The starting design was a nanobody modelled against Actinodefensin-associated protein B, lying across the target's strands with CDR3 reaching a neighbouring helix. All structures and binding effects here came from computation rather than measurement.

Target: MTAPARNPSGRFVLGPRVRLTWLPFGGAVLLNEKTLALAECVEEDAAVMGRLLAGERPDPGDPDVRRVVRDLLTSQWLVVTDEAK

Starting nanobody, numbered sequentially along the chain: EVQLVESGGGLVQPGGSLRLSCAASGFTFSSYYMSWVRQAPGKGLEWIGVILRNGEALYNPSLKSLVTISRDNSKNTLYLQMNSLRAEDTATYYCAREKVGGIGGGLSGMDIWGQGTTVTVSS

Modelled complex:
């Protein structure tokens, strides 16, 4: 990520061809339908991801939130879109 | 000894249906995601899908309309139901135990494979 770890101005959405499945009792599974890559998101990290997808801005002072944002963006499970469009 | 054994393959006519089974032993079956993969003669491996620990399945989008993956944790058995079979579905079908990595690294991979069961779709 070329920008600082601060909150981006855009909205978090699923990456291209990424499918999200929420698990009972917490957690989630992510599938990239193009590459067929699969990742399990543990309960606490899935909660952060859910809030990001709902439009909440991540707390830049929380190191766990920063890690989750970094990991989701670096692996392209999530991407940031321009909110103006 | 960790082992997966597929069964249920055979000759089927186009348009037919077939259910494959994969018997698991030597590990806690209910704790693992499980996958089906196939290989047509002379072709590479094609991932069919994965079934999660909770019984929900995720599929290769190109095969989604043809197949249903299920599991019976009480019998340590994974299933693949195939419908409306075509000649191009002729392949050896493998089940595999899936290792799944986290969001920050680690790719999923299949660490234990069965020997395969062969399905031939021919008129």
């Amino acid at each position: 990520m070329t920008a600082p770890a601060r909150n981006p101005s855009g909205r978090f959405v699923l990456g291209p061809r990424v499918r999200l499945t929420w698990l009972p009792f917490g957690g989630a599974v992510l599938l990239n339908e193009k590459t067929l890559a699969l990742a399990e998101c543990v309960e606490e990290d899935a909660a952060v991801m859910g809030r990001l997808l709902a439009g909440e801005r991540p707390d830049p002072g929380d190191p766990d939130v920063r890690r989750v944002v970094r990991d989701l963006l670096t692996s392209q499970w999530l991407v940031v879109t321009d909110e103006a469009k | 000894e960790v082992q997966l054994v597929e069964s249920g393959g055979g000759l089927v006519q186009p348009g037919g249906s077939l259910r494959l089974s994969c018997a698991a032993s030597g590990f806690t079956f209910s704790s693992y995601y499980m996958s089906w993969v196939r290989q047509a003669p002379g072709k590479g491996l094609e991932w069919i899908g994965v079934i999660l620990r909770n019984g929900e399945a995720l599929y290769n989008p190109s095969l989604k309309s043809l197949v249903t993956i299920s599991r019976d944790n009480s019998k340590n058995t994974l299933y693949l139901q195939m419908n409306s079979l075509r000649a191009e579905d002729t392949a050896t079908y493998y089940c595999a135990r899936e290792k799944v990595g986290g969001i920050g690294g680690g790719l999923s991979g299949m660490d234990i494979w069965g020997q395969g069961t062969t399905v031939t779709v021919s008129s």

Binder Tyr33, Trp47, Leu52, Leu58 and Val100 covered a hydrophobic patch formed by target Val29, Leu31, Leu36 and Leu38. Target Glu40 made a salt bridge with binder Arg53 and a main-chain hydrogen bond with binder Gly101. Binder Ile103 nestled among target Cys41, Val68, Asp71 and Leu72. Each design added substitutions to the incumbent, the best nanobody so far.

The first design, p.Tyr33Phe, p.Arg53Tyr and p.Ile103Pro, was predicted to diminish binding greatly. No reliable pose emerged. Tyrosine lacks the charge that paired with target Glu40, and proline constrains the backbone, so either might have contributed.

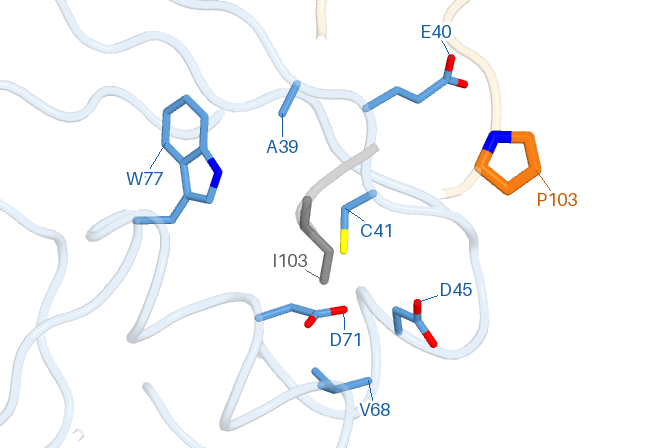
The p.Ile103Pro substitution overlaid on the earlier pose, old side chain gray and new orange, with target residues including Cys41, Val68 and Asp71 in blue. In every panel, a dashed line is a polar contact in that particular model; the discussion ignores those that don't recur across predictions.

Combining p.Lys99Leu, p.Gly106Pro and p.Leu107Lys was superior by the score, and this became the incumbent. None of these positions steadily touched the target before or after, so contacts did not explain the gain. Proline may have stiffened CDR3 usefully.

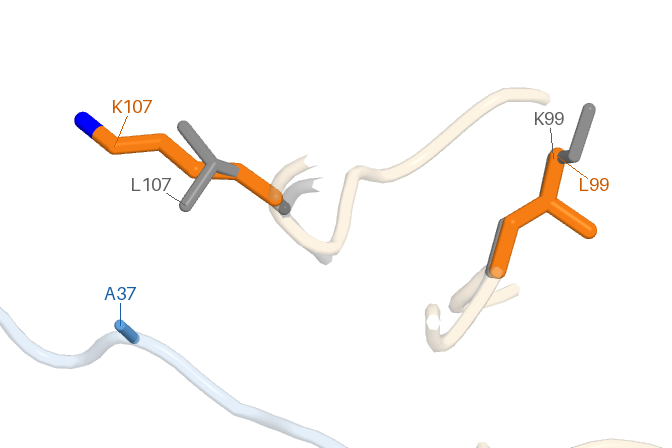
Substitutions p.Leu107Lys and p.Lys99Leu, with target Ala37.

With p.Tyr33Asn and p.Leu52Phe, the design was far inferior by the score. Both original residues had rested on target Val29, and the variant could not be placed confidently. A small polar group beside a bulkier ring probably fitted that hydrophobic surface poorly.

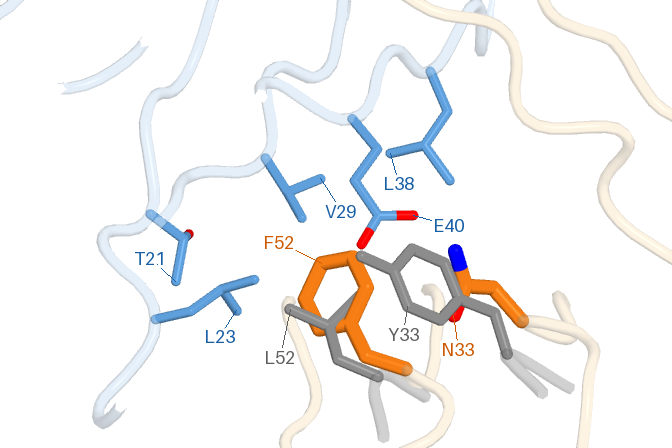
Substitutions p.Leu52Phe and p.Tyr33Asn, with target Thr21, Val29 and Leu38.

The pair p.Gly101Met and p.Ile103Asn was predicted to diminish binding sharply, leaving the pose uncertain. In the incumbent, Gly101 bonded to the backbone of target Glu40, and Ile103 filled a largely hydrophobic pocket that now included target Trp77. Methionine may have crowded the strand, while asparagine would be costly to bury.

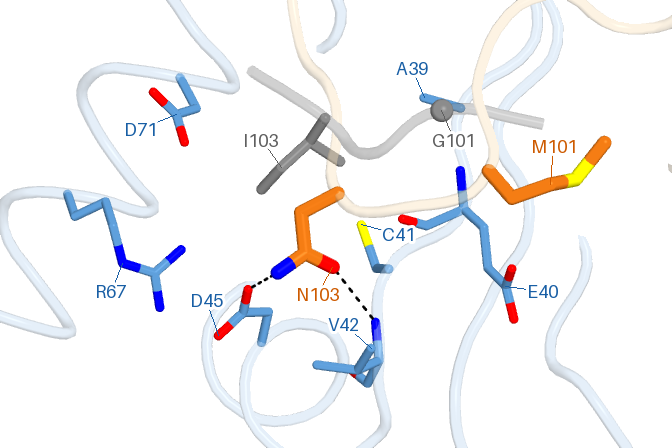
Substitutions p.Ile103Asn and p.Gly101Met, with target Glu40, Cys41 and Asp71.

Next, p.Tyr33Arg with p.Arg53Asn proved far inferior by the score and gave no dependable pose. The changes put a charge where a ring had covered target Val29 and removed the salt-bridge partner of target Glu40, both plausible costs.

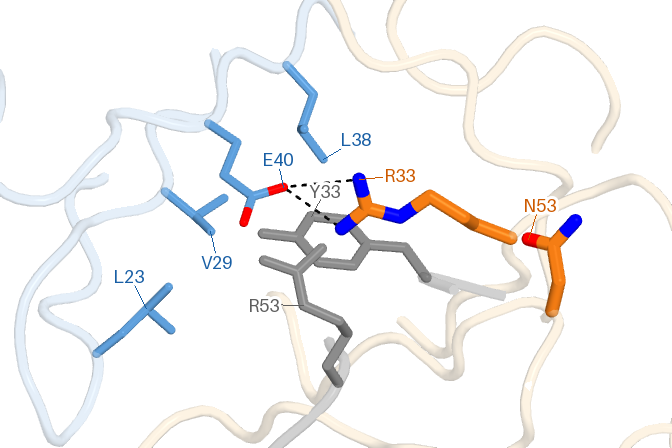
Substitutions p.Tyr33Arg and p.Arg53Asn, with target Val29, Leu38 and Glu40.

Together, p.Asn54Leu, p.Glu98Asn and p.Gly102Thr were predicted to boost binding and were carried forward. Binder residue 54 now grazed target Phe25 instead of Leu23 and Pro24, residue 98 stayed against target Leu38, and residue 102 still skimmed target Ala39 and Glu40. Binder Tyr33 gained packing against target Leu38 and Glu40, and binder Tyr59 a backbone hydrogen bond to target Arg19, although binder Val50 loosened from target Leu38. Removing a negative charge beside that leucine may have helped, but no substitution was isolated.

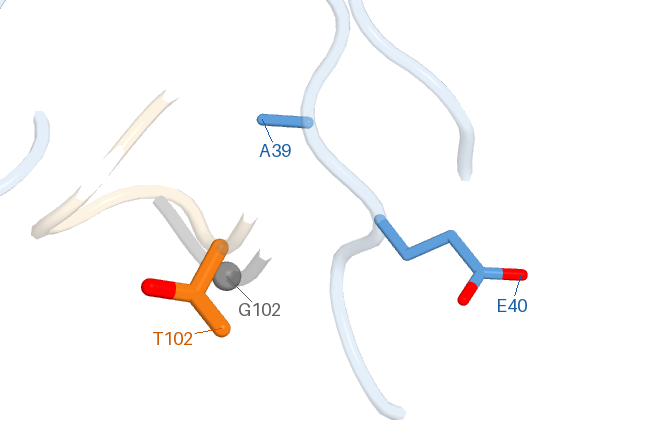
The p.Gly102Thr substitution, with target Ala39 and Glu40.

The design carrying p.Tyr33Phe and p.Met110Phe was superior by the score and took over as incumbent. Binder Phe33 kept its ring on target Val29 and Leu38 while giving up tyrosine's packing and hydrogen bond with target Glu40. Binder residue 110 lost its faint contact with target Leu36. Elsewhere, binder Glu56 settled against target Thr21, binder Ser108 traded packing for hydrogen bonds to the backbone of target Thr35 and Ala37, and the bond to target Arg19 disappeared. The hydroxyl seemed dispensable, though neither substitution could be credited alone.

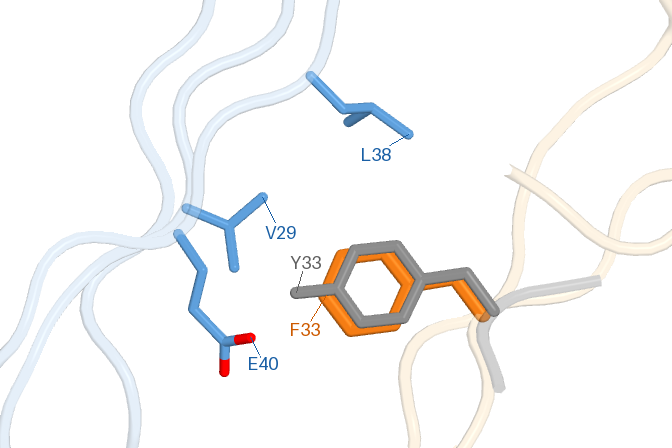
The p.Tyr33Phe substitution, with target Val29, Leu38 and Glu40.

Introducing p.Gly101Ala, p.Ile103Trp and p.Gly104Ala was predicted to diminish binding severely. The incumbent's Gly101 bonded to the backbone of target Leu38 and Glu40, and its Gly104 brushed target Asp71 and Ser75. The variant had no convincing pose, perhaps because methyl groups hindered this close approach or tryptophan overfilled isoleucine's pocket.

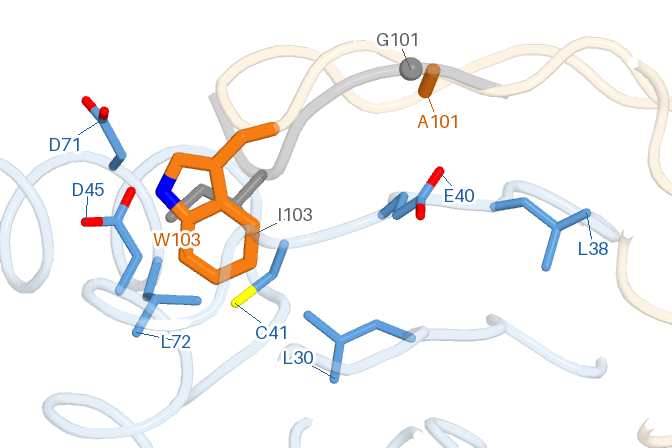
Substitutions p.Ile103Trp and p.Gly101Ala, with target Leu38, Glu40, Cys41 and Leu72.

The set p.Phe33Tyr, p.Glu56Thr and p.Thr102Phe was far inferior by the score. Binder Tyr33 recovered its hydrogen bond to target Glu40, and binder Phe102 lay against target Glu40 and Val42. However, binder Thr56 lost target Thr21, binder Gly101 lost its bond to target Leu38, and binder Ile103 lost packing on target Val68 and its bond to target Trp77. The new contacts apparently came at the expense of seating CDR3.

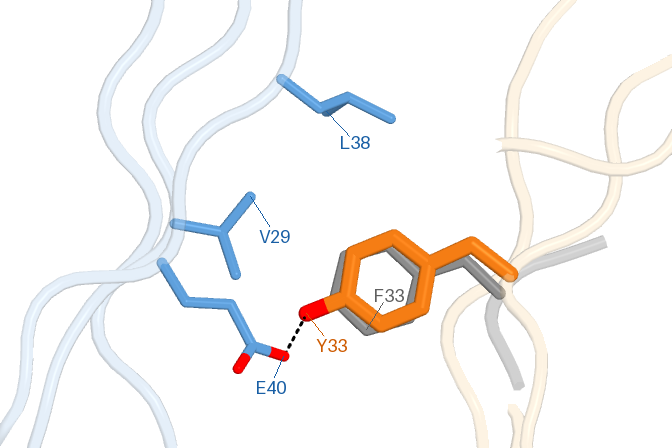
The p.Phe33Tyr substitution, with target Val29, Leu38 and Glu40.

Predicted binding diminished steeply with p.Leu52Asp, p.Gly101Ala and p.Thr102Glu, and no pose was trustworthy. Aspartate replaced a leucine that had covered target Thr21 and Val29, glutamate risked repulsion from target Glu40, and alanine may have disturbed the backbone pairing.

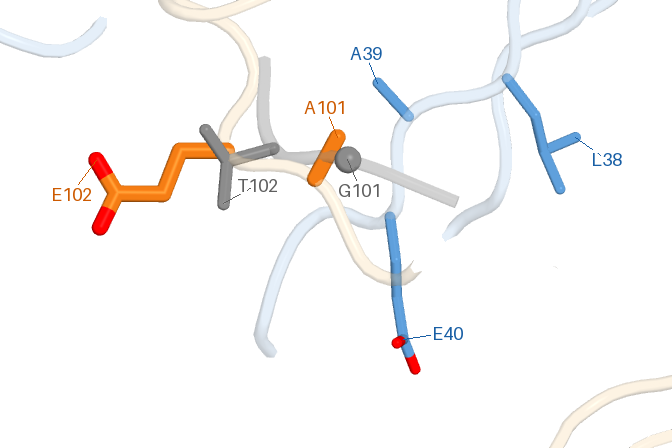
Substitutions p.Gly101Ala and p.Thr102Glu, with target Leu38, Ala39 and Glu40.

Pairing p.Gly101Lys with p.Pro106Met was far inferior by the score. Binder Lys101 kept the main-chain bond to target Glu40 but not to Leu38. In the incumbent, Pro106 had come to rest on target Ser75 and Trp77, whereas methionine found no steady partner. Binder Lys107 also lost its backbone bond to target Leu38, suggesting that the loop had loosened more widely.

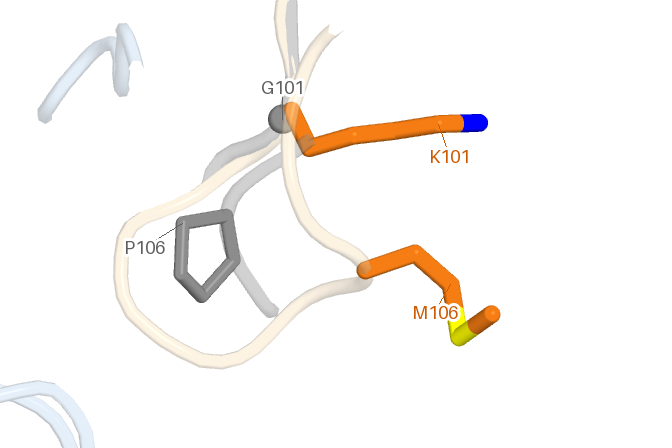
Substitutions p.Pro106Met and p.Gly101Lys, with the old binder overlaid on the new pose and no target residue near enough to draw.

A design with p.Leu52Ile, p.Gly101Met and p.Thr102His was predicted to diminish binding greatly. Binder Ile52 merely grazed target Leu23 instead of covering Thr21 and Val29, hinting that shape mattered as well as hydrophobicity. Binder Met101 lost the bond to target Leu38, while binder His102 remained peripheral. Packing on target Leu31 and Ser75 also suffered.

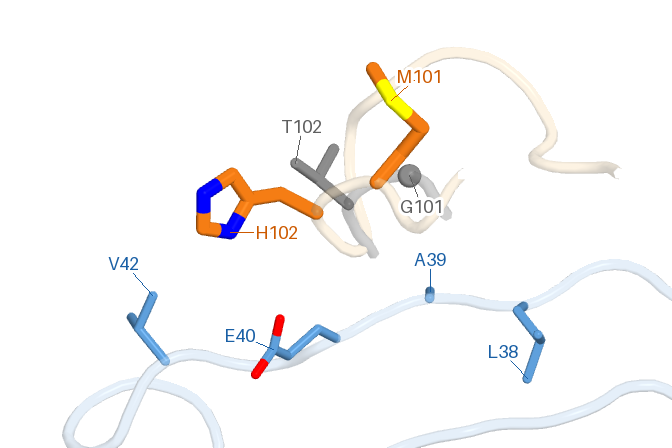
Substitutions p.Gly101Met and p.Thr102His, with target Leu38, Ala39 and Glu40.

By the score, p.Glu56Met, p.Ile103Arg and p.Lys107Ile made a far inferior design. Binder Met56 added contact with target Pro24, but binder Arg103 held none of isoleucine's contacts, and binder Ile107 lost the backbone bond to target Leu38. The pocket presumably could not accommodate a long, charged side chain, despite target Asp71 nearby.

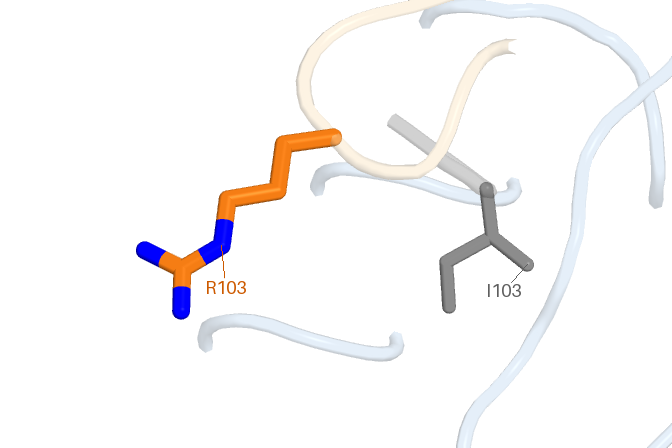
The p.Ile103Arg substitution, with the old binder overlaid on the new pose and no target residue within drawing range.

The combination p.Leu54Val, p.Gly104Tyr and p.Pro106Asn was predicted to diminish binding sharply. The shorter binder Val54 no longer reached target Phe25, and binder Asn106 only brushed target Ser75 and Trp77. Binder Ser108 lost its bonds to the target backbone. New packing of binder Tyr104 on target Asp71 apparently did not compensate.

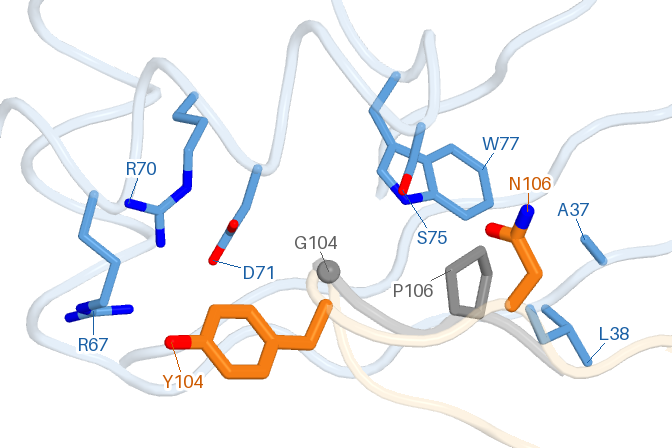
Substitutions p.Pro106Asn and p.Gly104Tyr, with target Asp71, Ser75 and Trp77.

With p.Val50Ala, p.Leu52Glu and p.Arg53Leu, the nanobody was far inferior by the score and could not be positioned reliably. Its Val50 had scarcely met target Leu38, so likelier causes were the charge introduced beside target Val29 and the lost salt bridge to target Glu40.

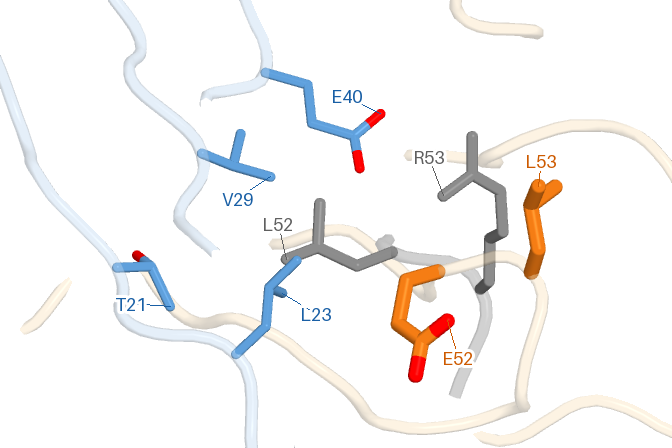
Substitutions p.Leu52Glu and p.Arg53Leu, with target Thr21, Val29 and Glu40.

Substituting p.Leu52Trp, p.Gly101Ile and p.Ile103Thr was predicted to diminish binding severely, with no credible pose. Added bulk may have clashed with the target's strands around Val29 and Leu38, while threonine offered the pocket less hydrophobic surface.

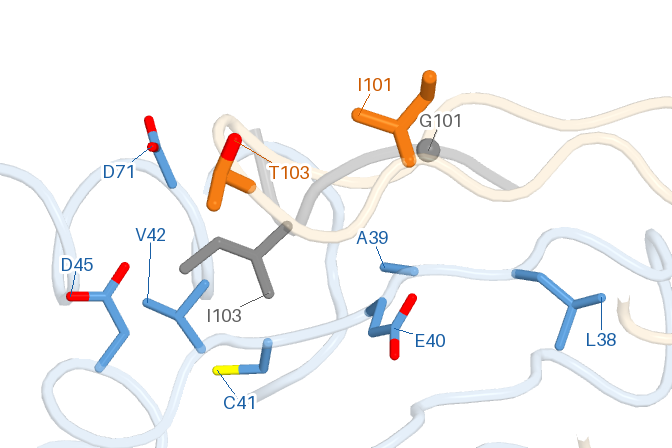
Substitutions p.Ile103Thr and p.Gly101Ile overlaid on the earlier pose, with target Leu38, Glu40, Cys41 and Asp71.

The best design overall was the seventh, far superior to the start by the score and with a confidently predicted interface. It carried p.Tyr33Phe, p.Asn54Leu, p.Glu98Asn, p.Lys99Leu, p.Gly102Thr, p.Gly106Pro, p.Leu107Lys and p.Met110Phe.

Final nanobody: EVQLVESGGGLVQPGGSLRLSCAASGFTFSSYFMSWVRQAPGKGLEWIGVILRLGEALYNPSLKSLVTISRDNSKNTLYLQMNSLRAEDTATYYCARNLVGTIGGPKSGFDIWGQGTTVTVSS

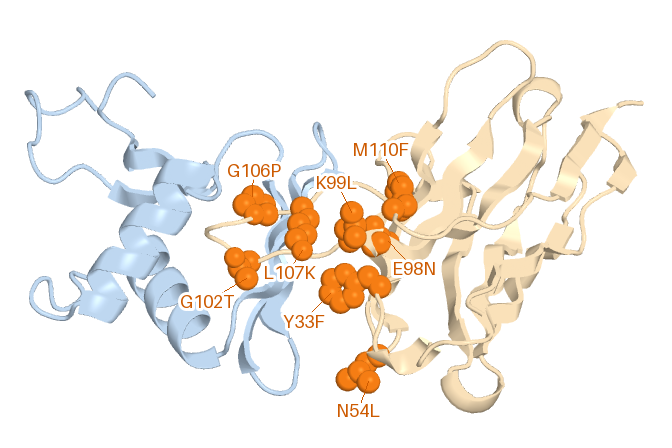
The final complex, target pale blue and binder pale orange, with side chains that differ from the start as orange spheres.

The predictions favored hydrophobic cover for the target's strands: an aromatic ring at binder position 33, leucines at 52, 54 and 58, and the unchanged Trp47 and Val100, with Arg53 supplying a positive charge for target Glu40. In CDR3, they favored glycine at 101 for close backbone pairing, isoleucine at 103 for the pocket, and proline at 106 against target Ser75 and Trp77, supported by hydrogen bonds from binder Lys107 and Ser108. Because substitutions always came in groups, these preferences remained inferences. The changes to avoid appeared to be any side chain at binder position 101, polar, charged or reshaped residues at 52 and 103, loss of the charge at 53, and extra peripheral contacts bought by unseating CDR3.